User: Which surface of dephospho-CoA kinase does this minibinder cover?

Target: MKIIALVGMTGSGKSVAADFLVKKGFQFIRFGQITLDIVKERGLEPTEENERPIREDLRKKHGMAAYAILNIPKIDKMLQKGGVVIDGLYSWEEYLELKKKYGNSFVCLALYSSPETRYKRLTSRKYEPDKDGKMRNRPSSNDQAQNRDYSEIEKLNKAGPIAMADFTIINEESLEDLYKNIDELMKKIT

Starting binder: MKIIFRILKEGSTMTEEDKKKVKQFLEKAYKTDDPEASMFYMDEADDLIDSGGLGPDDYEIIEE

Reply: It covers several helices and neighboring loops and strands. The binder's second helix lies against the target's Arg30, Leu36, Arg55, Arg59 and Tyr90, while its last strand runs near Arg125. Every structure here, and every verdict on whether binding rises, falls or holds, comes from computation rather than measurement.

Mutations are in the binder, and their contact partners are target residues. Each mutant is made from the best design so far and compared with it.

User: What does M39N+F40D do? Met39 rests on Tyr90, Glu152 and Lys158, and Phe40 on Arg30, Gly32, Gln33 and Leu36.

Reply: It is predicted to be deleterious. Asn39 hydrogen-bonds to Thr10, Glu152 and Lys158, but Asp40 touches only Tyr90. The new polar bonds probably cannot repay the lost aromatic packing.

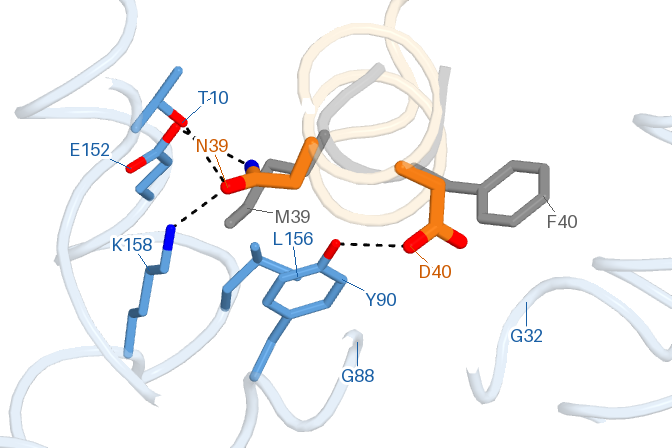
M39N+F40D near target Thr10, Tyr90 and Glu152, with old side chains gray, new ones orange and target residues blue. In every panel, a dashed line is a polar contact in that particular model; a bond that most other predictions lack is treated as absent in the text.

User: And I61Q+E64I? Ile61 lies against Pro139, while Glu64 grazes Arg136.

Reply: The prediction is deleterious. Neither replacement finds a steady partner and the binder shifts, perhaps because its last strand loses a hydrophobic contact.

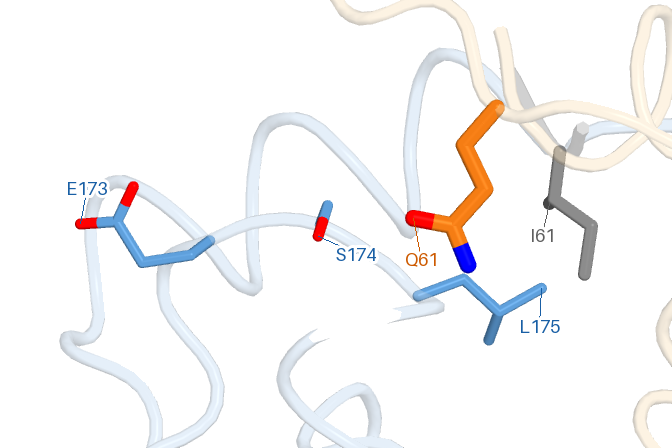
I61Q with target Glu173, Ser174 and Leu175, the old binder overlaid on the new pose.

User: In E44D+E60Q, the glutamates start with salt bridges to Arg30 and Arg138, respectively.

Reply: This pair is predicted to be deleterious. Asp44 keeps its bridge but loses the packing on Arg30, and Gln60 only brushes Arg125 and Met135. Shorter reach or lost charge could be responsible.

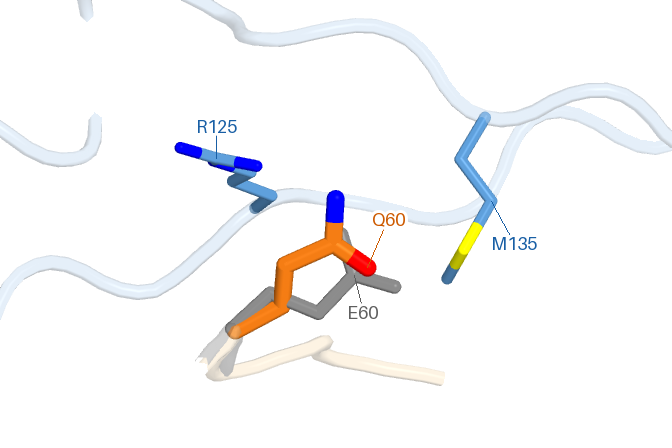
E60Q with target Arg125 and Met135, the old binder overlaid on the new pose.

User: What about R6G+F25W+Y59F+E63D? Arg6 has no steady partner, Phe25 touches Leu36, Tyr59 hydrogen-bonds to Arg125, and Glu63 pairs backbones with Asn137.

Reply: Together they are predicted to be deleterious. The binder moves, Trp25 hardly reaches Leu36, and Phe59 and Asp63 lose their partners. Glycine may also loosen the binder's first strand.

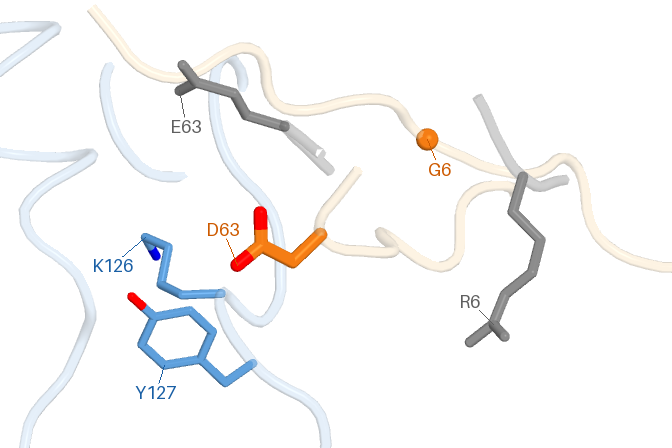
E63D and R6G with target Lys126 and Tyr127, the old binder overlaid on the new pose.

User: Take I4Y+K28L+D50R+Y59Q. Ile4 skims Arg136, and Lys28 bonds to Glu51 and the Pro46 backbone. Asp50 hydrogen-bonds to Ser15, and Tyr59 to Arg125.

Reply: A deleterious effect is predicted, with a shifted pose. Gln59 keeps its bond and Arg50 pairs with Asp19, but Tyr4 is unengaged. Leu28 merely rests on Pro46 and Thr47, so the lysine's polar bonds may be missed.

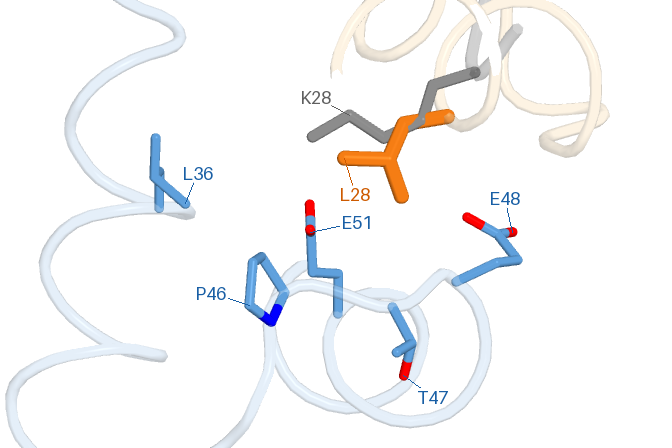
K28L beside target Pro46, Thr47 and Glu51.

User: How does E36Q+E63D fare? Glu36 forms a salt bridge with Arg59 and nestles against Tyr67, Tyr90 and Leu156, near the like-charged Glu94. Glu63 has its backbone bond to Asn137.

Reply: It is predicted to be neutral, so it is not kept. Gln36 retains the packing and hydrogen-bonds to Arg59, while Asp63 makes only glancing contacts. Relief from Glu94 may offset the lost salt bridge.

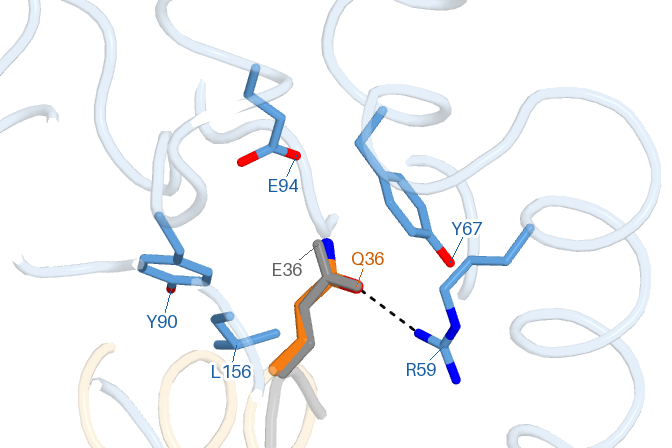
E36Q among target Arg59, Tyr67, Tyr90, Glu94 and Leu156.

User: And K28F+T32W? Lys28 holds Pro46, Thr47 and Glu51, and Thr32 hydrogen-bonds to Glu48.

Reply: These are predicted to be deleterious. Phe28 scarcely meets Pro46, and Trp32 covers Thr47, Glu48 and Glu51 without bonding to them. The binder's Asp33 and Tyr41 also lose bonds to Arg52 and Glu48. This acidic patch seems to prefer hydrogen-bond donors to bulk.

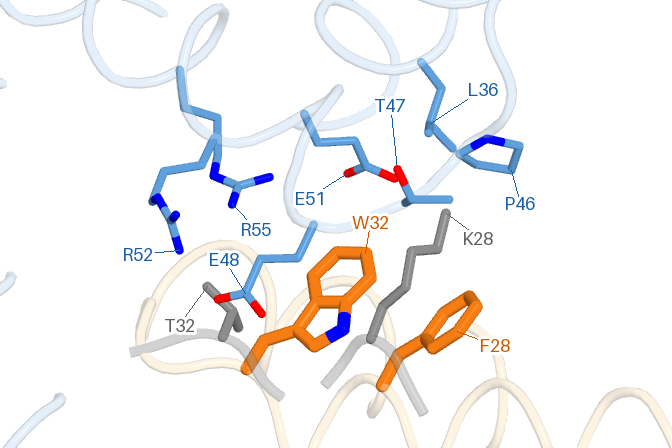
T32W and K28F near target Pro46, Thr47, Glu48 and Glu51.

User: E36W+I62Q changes the glutamate beside Arg59 and Tyr90, and an isoleucine resting on Arg136.

Reply: The predicted effect is neutral, and the starting design stays. Trp36 fits against Arg59, Met64, Tyr67, Tyr90 and Leu156, while Gln62 has no lasting contact. Position 36 apparently has room and needs no charge.

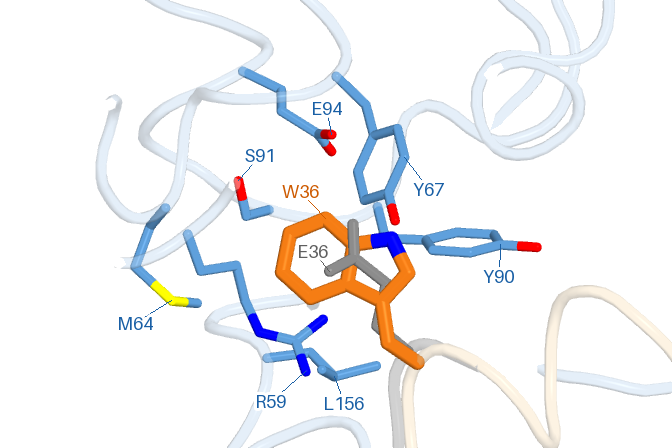
E36W among target Arg59, Met64, Tyr67, Tyr90 and Leu156.

User: What of D34G+F40L? Asp34 forms salt bridges with Arg55 and Arg59, and Phe40 fills the patch by Gly32 and Leu36.

Reply: This mutant is predicted to be strongly deleterious. It cannot be placed reliably on the target, so its contacts are unknown. Losing a charged anchor and an aromatic ring together may be too much.

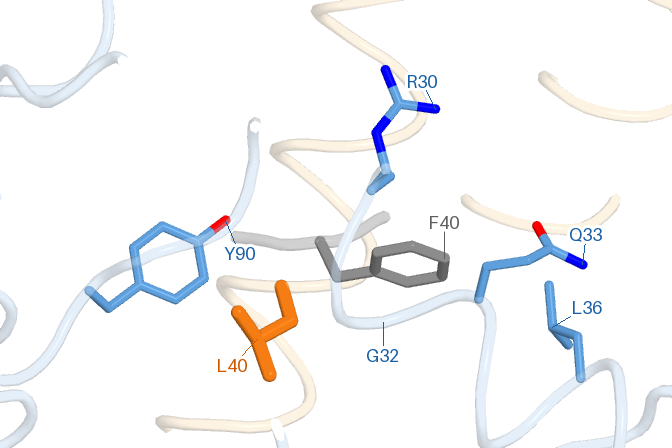
F40L with target Arg30, Gly32, Gln33, Leu36 and Tyr90.

User: F40Y+E44R alters that same phenylalanine and the glutamate paired with Arg30.

Reply: The prediction is deleterious. Tyr40 keeps most of the packing, though not with Gln33, and Arg44 puts a positive charge beside Arg30. Repulsion is a plausible cause, but the added hydroxyl could contribute.

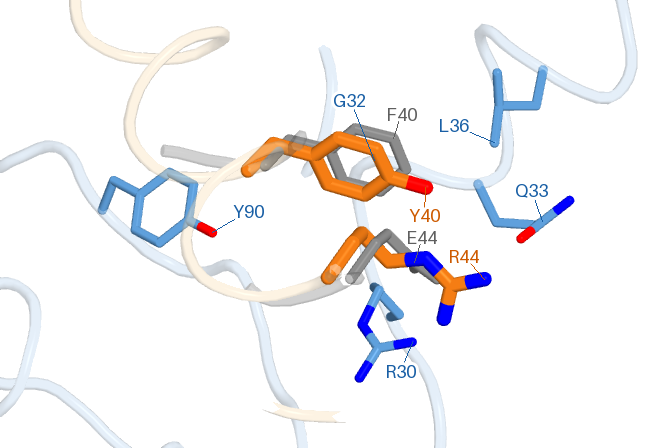
F40Y+E44R near target Arg30, Gly32 and Leu36.

User: And D33N+D34I? Asp33 pairs with Arg52, and Asp34 with Arg55 and Arg59.

Reply: They are predicted to be deleterious. The binder shifts, Asn33 lets go, and Ile34 only grazes its arginines. This basic cluster likely needs negative charge opposite it.

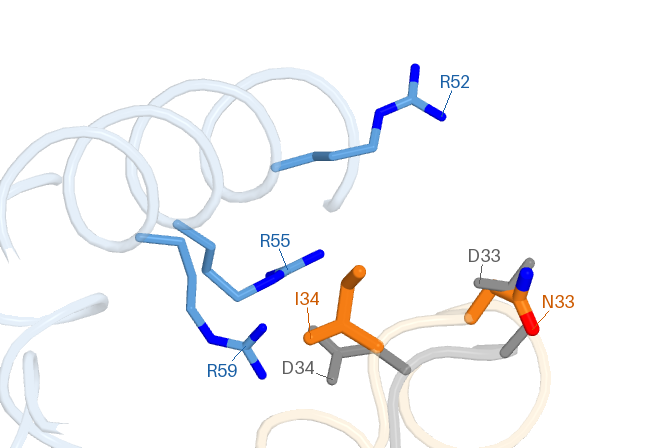
D34I and D33N facing target Arg52, Arg55 and Arg59.

User: Consider D34G+D46T+I61W+E64W. Asp34 holds Arg55 and Arg59, Ile61 touches Pro139, and Asp46 and Glu64 brush Ser15 and Arg136, respectively.

Reply: A strongly deleterious effect is predicted, with no dependable binding arrangement. Both mutants containing D34G behave this way, which casts suspicion on the glycine without isolating it.

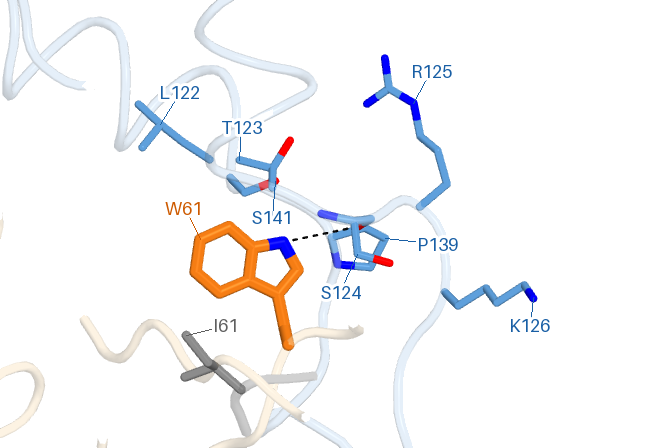
I61W with target Ser124, Arg125 and Pro139.

User: What does E36M+D47S do? Glu36 sits by Arg59, Tyr90 and Glu94, while Asp47 only skims Ser15 and Arg30.

Reply: It is predicted to be beneficial and becomes the best design so far. Met36 lies against Arg59, Tyr90 and Leu156, and Ser47 hydrogen-bonds to Arg30. A flexible, nonpolar side chain may suit this site. Escaping Glu94 is unlikely to be the whole explanation, since glutamine and tryptophan do so in neutral mutants.

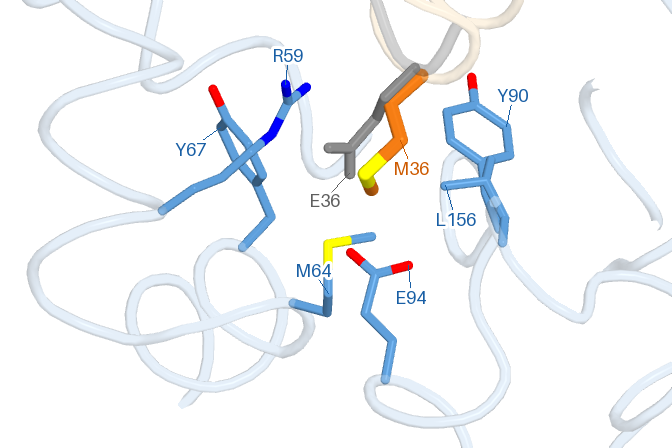
E36M among target Arg59, Tyr90, Glu94 and Leu156.

User: How about A37K+M39I+D46L+Y59W? Ala37 touches Arg55, and Met39 meets Tyr90, Glu152, Leu156 and Lys158. Asp46 grazes Ser15, and Tyr59 now grazes Arg121.

Reply: The set is predicted to be severely deleterious, and no trustworthy pose emerges. Lysine might crowd and repel Arg55, although the other mutations could share the blame.

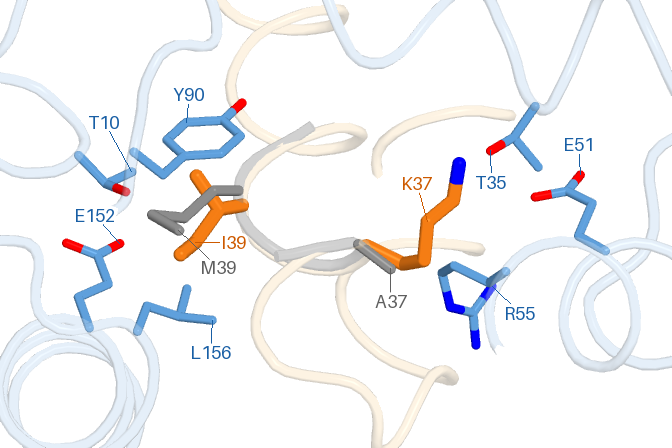
M39I and A37K near target Arg55, Tyr90 and Glu152.

User: And A37D+D46S+D50E+E63Q? Ala37 meets Arg55, Asp46 brushes Ser15, Asp50 bonds to Ser15 and Val16, and Glu63 now bonds to Ser124 and the Arg125 backbone.

Reply: The prediction is strongly deleterious, with the binder's placement uncertain. Mutants with either charge at position 37 fare badly, hinting at limited space, though neither tests that position alone.

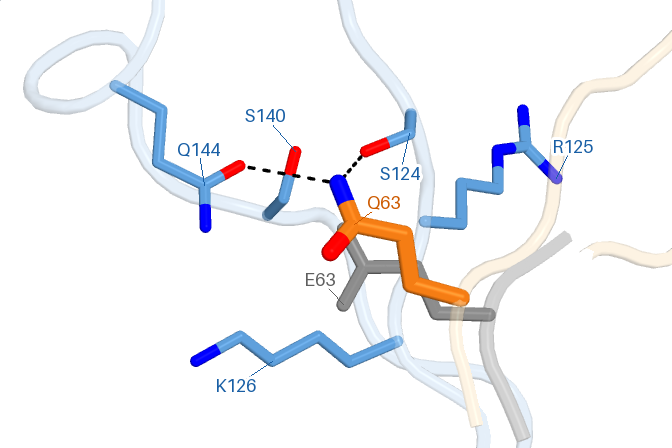
E63Q near target Ser124, Arg125 and Lys126.

User: In M39A+D46E, the methionine starts against Tyr90, Glu152, Leu156 and Lys158, and the aspartate hardly reaches Ser15.

Reply: This pair is predicted to be beneficial and is carried forward. Ala39 keeps only Tyr90, including the backbone hydrogen bond. Glu46 and the binder's Met42 both reach Leu122, while Ser47 loses its bond to Arg30. A smaller residue may let the helix settle differently, or the glutamate's reach may help.

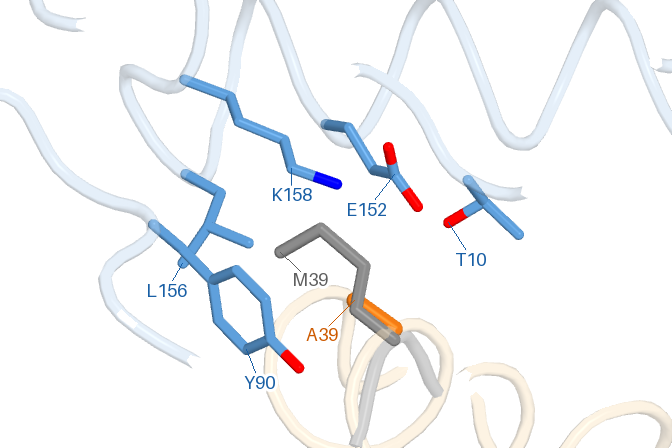
M39A near target Tyr90, Glu152, Leu156 and Lys158.

User: What about T32R+D34Q+Y41N+P56K? Thr32 bonds to Glu48, Asp34 to Arg55 and Arg59, and Tyr41 to Glu48, Glu51 and Arg55. Pro56 rests on Arg121.

Reply: These are predicted to be deleterious. Gln34 hydrogen-bonds to Arg55 and Glu56, but Arg32 merely brushes Gln144, and Asn41 and Lys56 have no steady partners. Dismantling the polar network probably accounts for the loss.

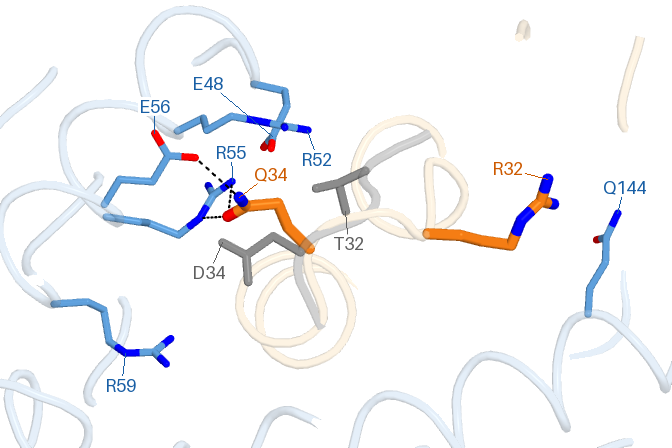
D34Q and T32R with target Glu48, Arg55, Glu56 and Gln144.

User: And I7V+K31I+S38E+M42L? Ile7 and Lys31 have no steady partners here, Ser38 skims Arg148, and Met42 touches Thr10, Leu122 and Arg148.

Reply: The combination is predicted to be beneficial and is kept. Glu38 lies against Arg148, Leu42 retains the methionine's partners, Ile31 grazes Glu48, and Val7 makes no steady contact. Fuller contact with Arg148 may help, but no single mutation can be credited.

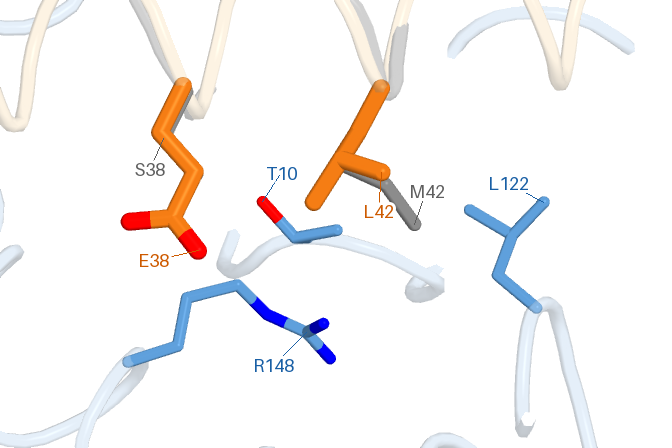
M42L and S38E near target Thr10, Leu122 and Arg148.

User: Which design is best overall, and what does this target want?

Reply: The best carries I7V+K31I+E36M+S38E+M39A+M42L+D46E+D47S. It is predicted to bind far better than the start, with a confidently modelled interface.

Its sequence is: MKIIFRVLKEGSTMTEEDKKKVKQFLEKAYITDDPMAEAFYLDEAESLIDSGGLGPDDYEIIEE

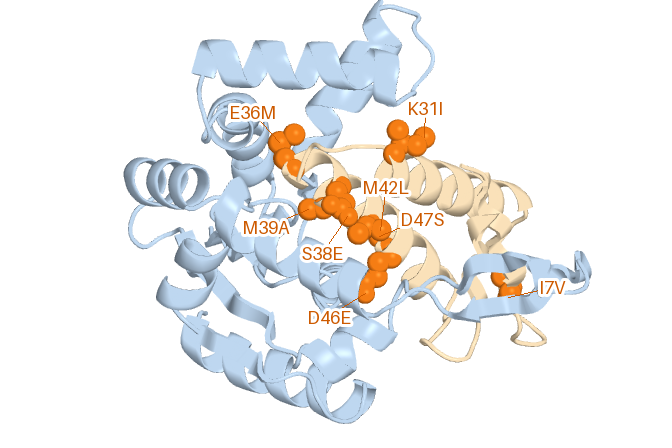
The whole final complex, with the target pale blue, the binder pale orange and side chains that differ from the start as orange spheres.

The predictions favor an interface carried by the binder's second helix and the loop before it. In the nonpolar core, they favor Phe40 against the target's Gly32 and Leu36, Met36 and a small Ala39 against Tyr90, and Leu42 against Leu122.

Around that core, they favor acids facing the target's basic residues: Asp33 at Arg52, Asp34 at Arg55 and Arg59, Glu38 at Arg148, Asp43 at Lys14 and Glu44 at Arg30. The target's Glu48 and Glu51 suit donors such as the binder's Lys28, Thr32 and Tyr41. The binder's last strand pairs backbones with Arg125 and Tyr127.

With the caution that every mutant combines changes, the predictions argue against removing the acid at binder position 34, losing the ring at 40, enlarging Ala37, putting positive charge at 44, or trading the donors at 28 and 32 for hydrophobic bulk.